# Single-residue changes in a minibinder designed against an S24 family peptidase

The target is an S24 family peptidase from Brachyspira aalborgi.

Target sequence: MSFYFFPIHRIIFTNLLLFIYLLHDCGHVAEDSTDENSPKEVDLIKIENIAAREKETAILIPEVFNIYREKLTAIAITSDDMEPTISKNAIILCNDFGFVGSGIYAVKINGVYSVKRISLKNTESYIMACDNKLYETFEVAINDERLEIVGLVRVAINIL

Starting binder sequence: MDILELLAALGLKSPSSQLSPDTYEFPSTLRTDDGRDIPVTIIATRTVDGDDTTYTFRFYDADGKEILNIQLQ

Backbone model:
Amino acid sequence: MSFYFFPIHRIIFTNLLLFIYLLHDCGHVAEDSTDENSPKEVDLIKIENIAAREKETAILIPEVFNIYREKLTAIAITSDDMEPTISKNAIILCNDFGFVGSGIYAVKINGVYSVKRISLKNTESYIMACDNKLYETFEVAINDERLEIVGLVRVAINIL
Amino acid sequence: MDILELLAALGLKSPSSQLSPDTYEFPSTLRTDDGRDIPVTIIATRTVDGDDTTYTFRFYDADGKEILNIQLQ
């Protein structure tokens, strides 16, 4: 049972929601608000159904953090293999792109979510690297049935 | 994107200081869902490595402890 993630995600949700209010409540837009049934209007992206198959956890981030205006999916990170770039217990937001060039990707390898820095070795294979030097780089054929590229990572939220 | 353009889009109007050409400091406040205000300092940094640009927002509490960061790429 992985109830430990739910308390952490609730803390993130609370802080991110508060962060959004304060950033947008710099006094200019709120002057037009006559609050009818909600205290403030914020441009938030609700990220639901975190891919770690946990109980529903919602994360609200300012829409401006989604600078590419893409639909983003949240994935809870439980490994340290991308540290220090992505902390253990981080939440990453990825789009739905397949490989579009070197970058950090959410992947599934044999159905297990992970995050890798991917580049092309040649026209037939990827280099899969971990930013944590304790983990070895490896190669995967582009058409390997065990590999699914979930998306390009656009946002990493590291709770410390 | 220029870091000042991104900061303006986030509603961060004027930094309290510029720590380097690509690093800015902003005082701010986080409000909890029970209505408390938590003072924070935000350090916004742009890092360019080749064709890769990363924007990092580090949030520090009143004791100077980093409690959260958000990275955009």

All structures and outcomes described here are computed predictions, and none has been confirmed by experiment.

Trial 1. The starting design is the first baseline. Phe57Lys changes a residue in the binder's fourth strand that has no stable contact with the target. Versus the baseline, the variant is predicted to bind about equally well and is not kept. Lys57 also makes no lasting contact, which may explain why adding a charge matters little.

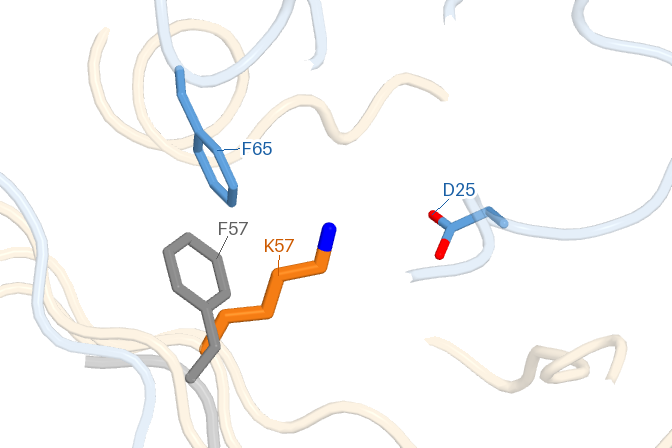
Phe57Lys is shown with the old side chain in gray, the new one in orange, and target Asp25 and Phe65 in blue. Throughout, dashed lines are the polar contacts of just the one model drawn; the text goes by what most predictions agree on, which may be fewer bonds.

Trial 2. Asn69Phe alters the binder's fifth strand, where Asn69 lies against target Asn158 and hydrogen-bonds to it through both backbone and side chain. The prediction flags a possible affinity loss, and Asn69 stays. Phe69 retains the packing and backbone pairing, but its ring cannot form the side-chain hydrogen bond, a likely cause of the loss. Binder Gln71 also loses its bond to target Thr85.

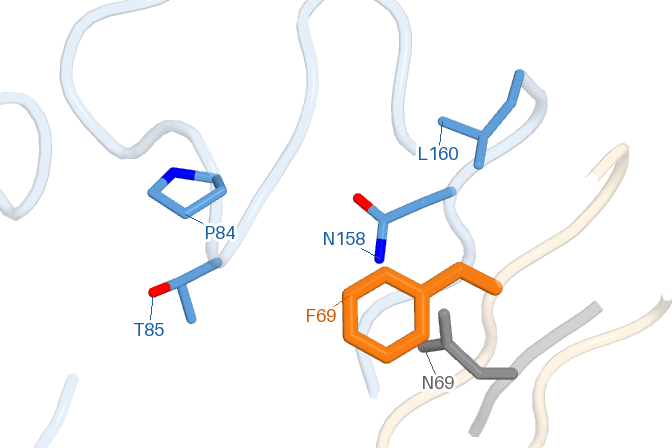
Asn69Phe is shown with target Pro84, Thr85, Asn158 and Leu160.

Trial 3. Glu66Arg reverses the charge of a binder loop residue resting on target Leu160. The variant behaves as a weaker binder in the prediction and is dropped. Arg66 still touches Leu160, but the binder shifts, gaining contacts with target Phe13 while binder Asn69 loses its side-chain bond and packing with target Asn158. The cost may therefore be indirect.

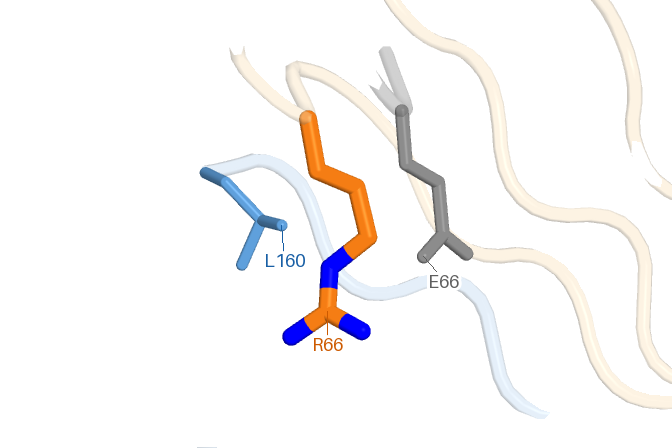
Glu66Arg is shown with target Leu160.

Trial 4. Gln71Leu changes a fifth-strand binder residue whose backbone pairs with target Ala156 and whose side chain hydrogen-bonds to the backbone of target Thr85. Versus the baseline, the variant is predicted to bind better, and the change is carried forward. Leu71 keeps only the backbone pairing, while binder Leu6 now reaches target Ile67 and binder Gln73 engages target Ile104. The benefit plausibly comes from this repositioning, since leucine adds no contact itself.

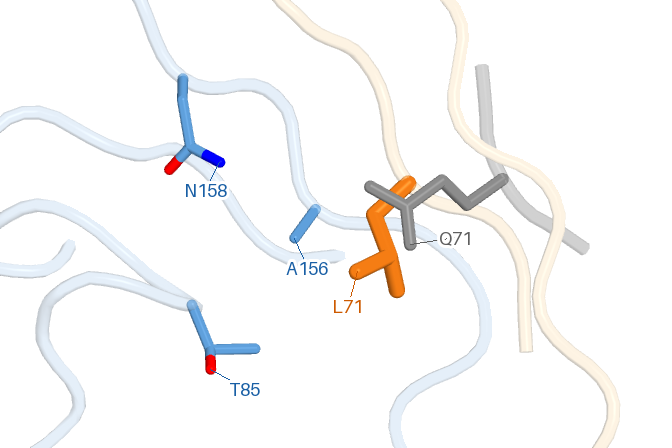
Gln71Leu is shown with target Thr85, Ala156 and Asn158.

Trial 5. Gln73Phe replaces the binder's C-terminal residue. The glutamine touches target Gly103 and Ile104, bonds through its side chain to the target backbone at Ile104 and Val153, and bonds through its backbone to target Tyr68 and Arg154. A possible affinity gain is predicted, and the variant becomes the baseline. Phe73 keeps backbone bonds to Tyr68 and Arg154 and lies against target Thr85, Ile104, Val153 and Arg154, while binder Ile70 gains contact with target Ile157. Covering these largely nonpolar surfaces with a ring probably outweighs the lost hydrogen bonds.

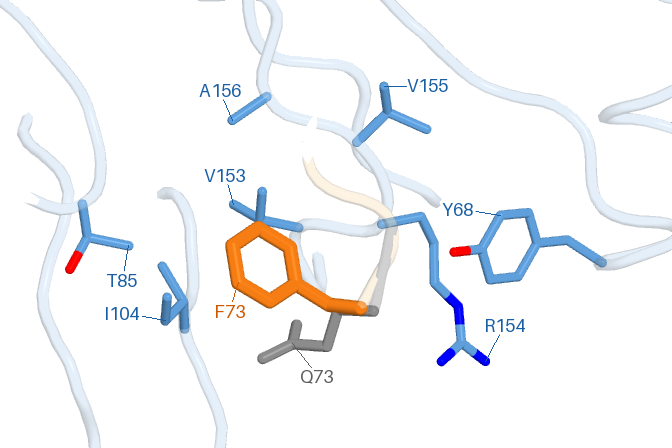
Gln73Phe is shown with target Tyr68, Thr85, Ile104, Val153 and Arg154, with the old binder overlaid on the new pose.

Trial 6. Asp33Ala removes a charge from a binder loop, where the aspartate only grazes target Ile11, Ile12, Phe13 and Leu17. The modelled variant behaves much like the baseline and is not adopted. Ala33 has no persistent target contact, suggesting that those glancing interactions contribute little.

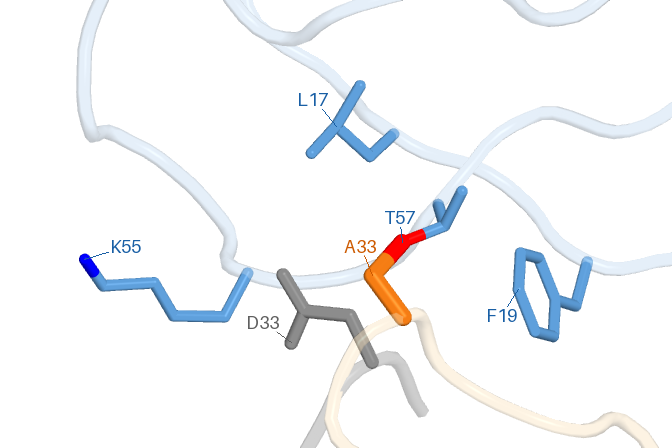
Asp33Ala is shown with target Leu17, Phe19, Lys55 and Thr57, with the old binder overlaid on the new pose.

Trial 7. Leu72Phe enlarges a fifth-strand binder residue that sits against target Val155. Versus the baseline, predicted binding is about the same, so Leu72 stays. Phe72 keeps Val155 and adds target Phe65, and binder Met1 and Leu6 reach target Val64 and Phe65, respectively. This hydrophobic patch appears to accept a ring without rewarding it.

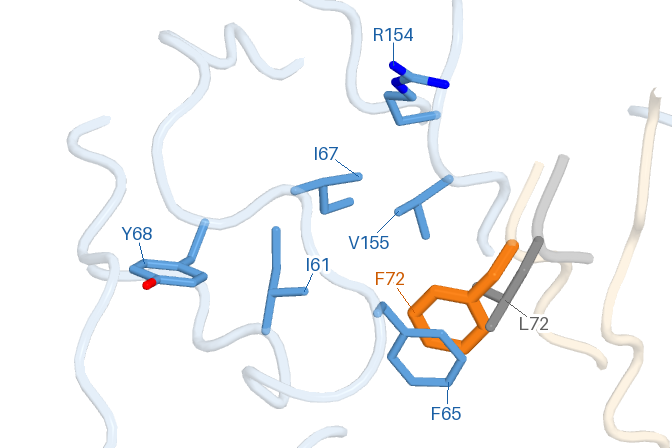
Leu72Phe is shown with target Phe65, Ile67, Tyr68 and Val155.

Trial 8. Leu6Phe changes a residue in the binder's first helix that now only brushes target Ile67. The prediction points to a possible affinity gain, and the change joins the baseline. Phe6 makes steady contact with that isoleucine, which lies in a target helix, so the larger side chain probably closes a gap. New contacts of binder Leu12 with target Leu16 and binder Phe59 with target Phe13 accompany the change.

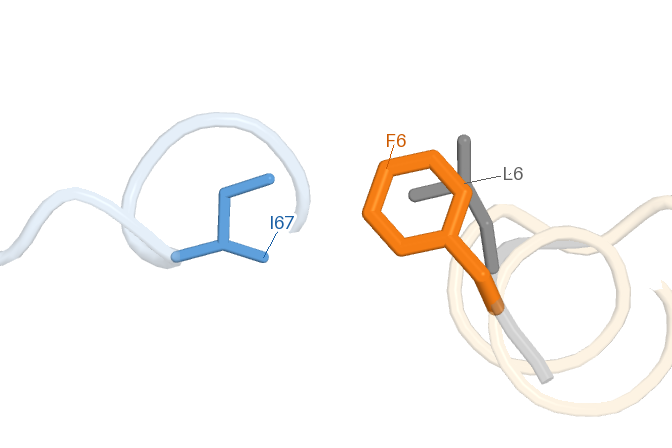
Leu6Phe is shown with target Ile67, with the old binder overlaid on the new pose.

Trial 9. Asp33Ala is tried on the updated baseline, where binder Asp33 lightly touches target Arg10. The variant is predicted to behave as an equivalent binder and is set aside. Ala33 holds no target contact, binder Leu12 leaves target Leu16, and binder Leu30 and Phe59 leave target Phe13. These contacts thus seem dispensable, which favors the Phe6 contact as the source of the gain in trial 8.

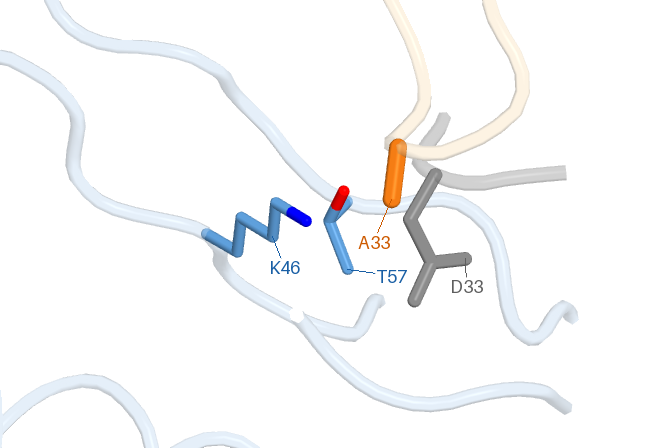
Asp33Ala is shown with target Lys46 and Thr57, with the old binder overlaid on the new pose.

Trial 10. Leu68Val shortens a fifth-strand binder side chain that rests on target Ile159. Versus the baseline, the variant is expected to bind about equally well, and Leu68 is retained. Val68 still meets Ile159, so a smaller hydrophobic residue well suited to strands appears sufficient here.

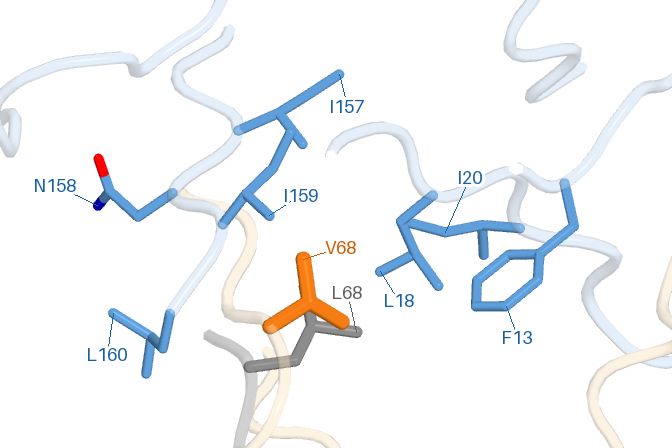
Leu68Val is shown with target Phe13, Leu18, Ile20 and Ile157 through Leu160.

Trial 11. Phe73Ser puts a small polar group in place of the binder ring that contacts target Thr85, Ile104, Val153, Arg154 and, in this baseline, Ala156. The computed outcome flags a possible affinity loss, and the change is discarded. Ser73 keeps the backbone bonds to target Tyr68 and Arg154 and adds a hydrogen bond to the Val153 backbone. That bond apparently cannot make up for losing all of the ring's packing.

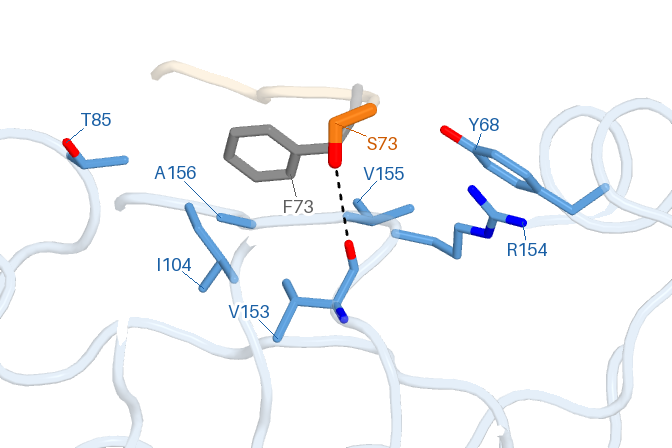
Phe73Ser is shown with target Tyr68, Thr85, Ile104 and Val153 through Ala156.

Trial 12. Phe57Tyr adds a hydroxyl to a fourth-strand binder residue with no regular partner on the target. The variant is modelled as a compromised binder, and Phe57 stays. Tyr57 likewise has no stable target contact, although the binder shifts and its Met1 reaches target Ile67. The contacts do not explain the loss, particularly as lysine is tolerated here in trial 1.

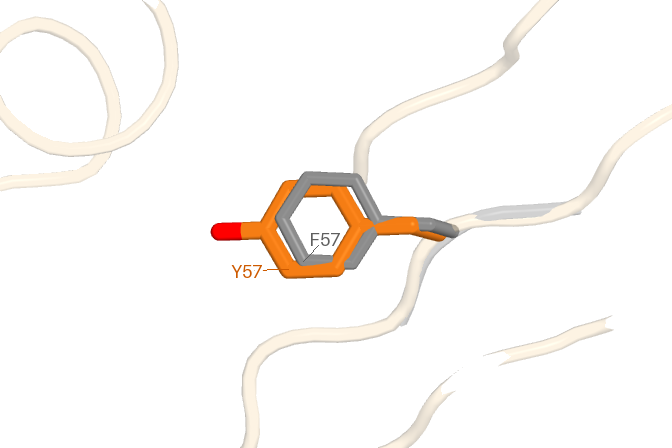
Phe57Tyr is shown with the old binder overlaid on the new pose and no target residue near enough to draw.

Trial 13. Phe73Ala trims to a methyl group the binder side chain lying against target Thr85, Ile104, Val153, Arg154 and Ala156. Versus the baseline, the variant is predicted to bind far worse and is rejected. Ala73 retains only the backbone pairing with Arg154. Binder Ile70 also loses target Ile157, though binder Leu71 gains packing against Ala156. Alanine offers neither the ring's surface nor serine's side-chain hydrogen bond, which may account for the larger loss.

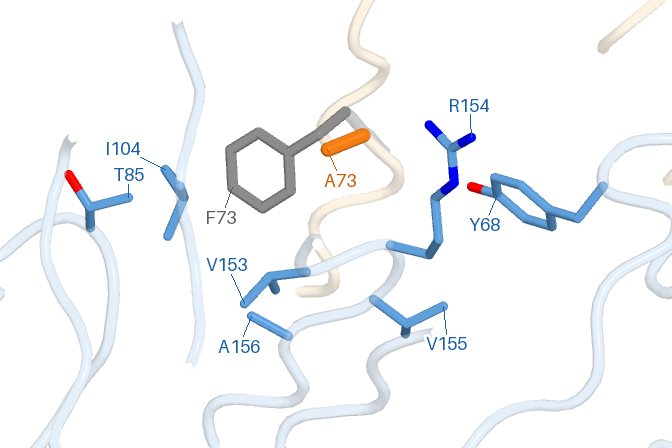
Phe73Ala is shown with target Tyr68, Thr85, Ile104 and Val153 through Ala156.

Trial 14. Phe73Gln restores the binder's original residue in place of the ring seated by target Ile104 and Val153. The prediction signals a possible affinity loss, so Phe73 remains. Gln73 recovers its hydrogen bonds to the backbones of those two residues but packs only against target Gly103 and Ile104, and binder Ile70 again loses target Ile157. This mirrors trial 5 and suggests that broad nonpolar contact suits the site better than polar bonding.

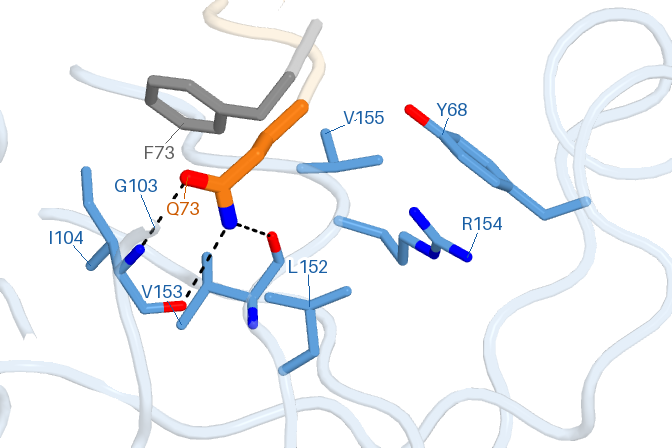
Phe73Gln is shown with target Tyr68, Gly103, Ile104 and Leu152 through Val155.

Trial 15. Leu72Val shortens the fifth-strand binder residue that contacts target Val155. In the prediction, the variant behaves as a binder on a par with the baseline, and it is not kept. Val72 trades Val155 for target Phe65 and Ile67, and the binder's first helix gains contacts with target Val64 and Phe65. Binder Phe73 meanwhile loses target Tyr68 and Thr85, so gains and losses may cancel.

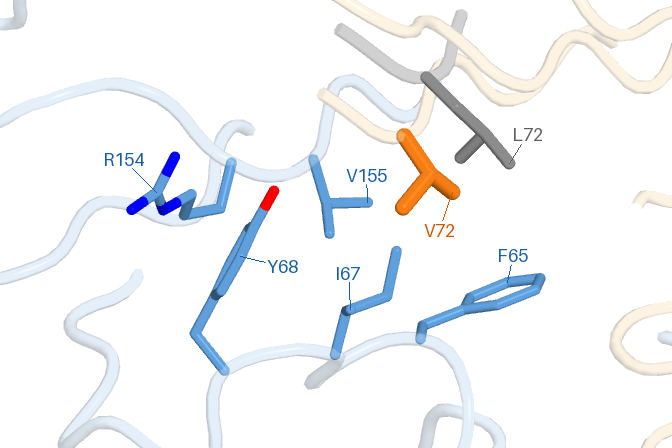
Leu72Val is shown with target Phe65, Ile67, Tyr68, Arg154 and Val155.

Trial 16. Arg31Tyr changes a residue in the binder's second strand that lies against target Ile12 and pairs with its backbone. The change is flagged as possibly neutral for predicted affinity, and Arg31 stays. Tyr31 only skims Ile12, and binder Phe73 loses target Tyr68 and Ala156. New contacts may compensate, as binder Leu10 meets target Pro62 and Phe65 and binder Tyr55 meets target Ile67.

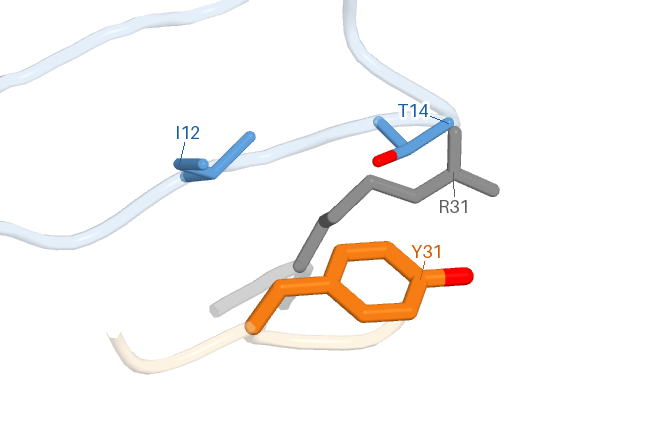
Arg31Tyr is shown with target Ile12 and Thr14.

Trial 17. Ser28Tyr enlarges a second-strand binder residue in marginal contact with target Asn15. The variant is computed to bind much as the baseline does and is not carried forward. Tyr28 reaches target Pro62, while binder Leu12 loses target Leu16. Aromatic rings often pack well against proline, but any benefit here seems small or offset.

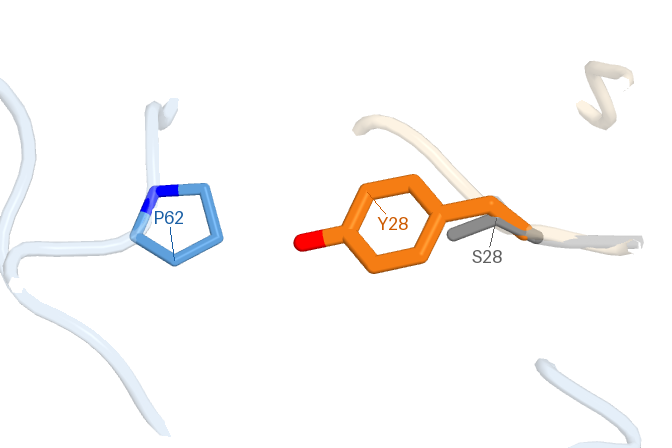
Ser28Tyr is shown with target Pro62, with the old binder overlaid on the new pose.

Trial 18. Asp33Lys reverses the charge of the binder loop residue that grazes target Arg10. Versus the baseline, the variant is predicted to bind about equally well, and Asp33 stays. Lys33 finds no stable target partner, and the contacts with target Phe13 and Leu16 lapse as in trial 9. Acidic, neutral and basic residues fare alike, so charge here probably matters little.

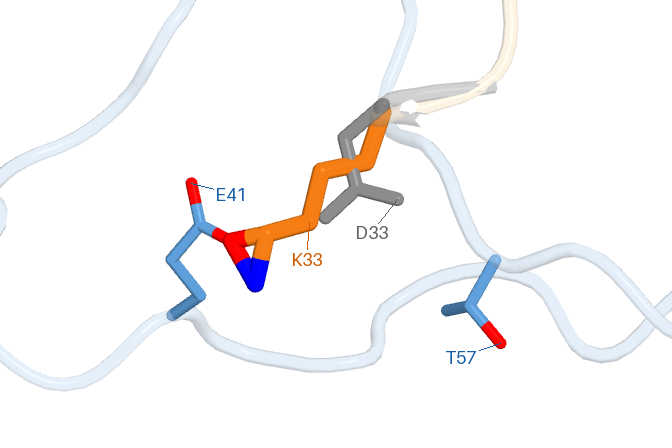
Asp33Lys is shown with target Glu41 and Thr57, with the old binder overlaid on the new pose.

The best design overall is Leu6Phe+Gln71Leu+Gln73Phe. It is predicted to bind far better than the starting design, and its interface is modelled with confidence.

Final binder sequence: MDILEFLAALGLKSPSSQLSPDTYEFPSTLRTDDGRDIPVTIIATRTVDGDDTTYTFRFYDADGKEILNILLF

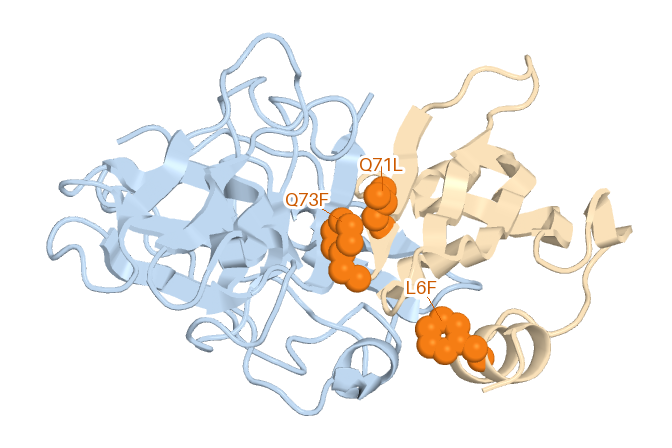
The final complex is shown with the target in pale blue, the binder in pale orange and the side chains that differ from the start as orange spheres.

For this target, the predictions favor a binder whose residues 67, 69, 71 and 73 pair backbone to backbone with target Leu160, Asn158, Ala156 and Arg154. Between them, hydrophobic side chains at binder positions 68, 70 and 72 meet target Ile159, Ile157 and Val155. Their size has some latitude, since valine serves at 68 and either valine or phenylalanine at 72. The binder's second strand also runs along target Ile11 to Asn15, although the changes tried in and beside it, at binder positions 28, 31 and 33, make little predicted difference.

The clearest preference is for a large nonpolar side chain, phenylalanine among those tried, at binder position 73, covering the target patch around Ile104 and Val153. The predictions also favor phenylalanine at binder position 6 to reach target Ile67, leucine over glutamine at binder position 71, and asparagine at binder position 69 to hydrogen-bond with target Asn158. In the binder, they disfavor phenylalanine at 69, arginine at 66, tyrosine at 57, and small or polar residues at 73, alanine most of all.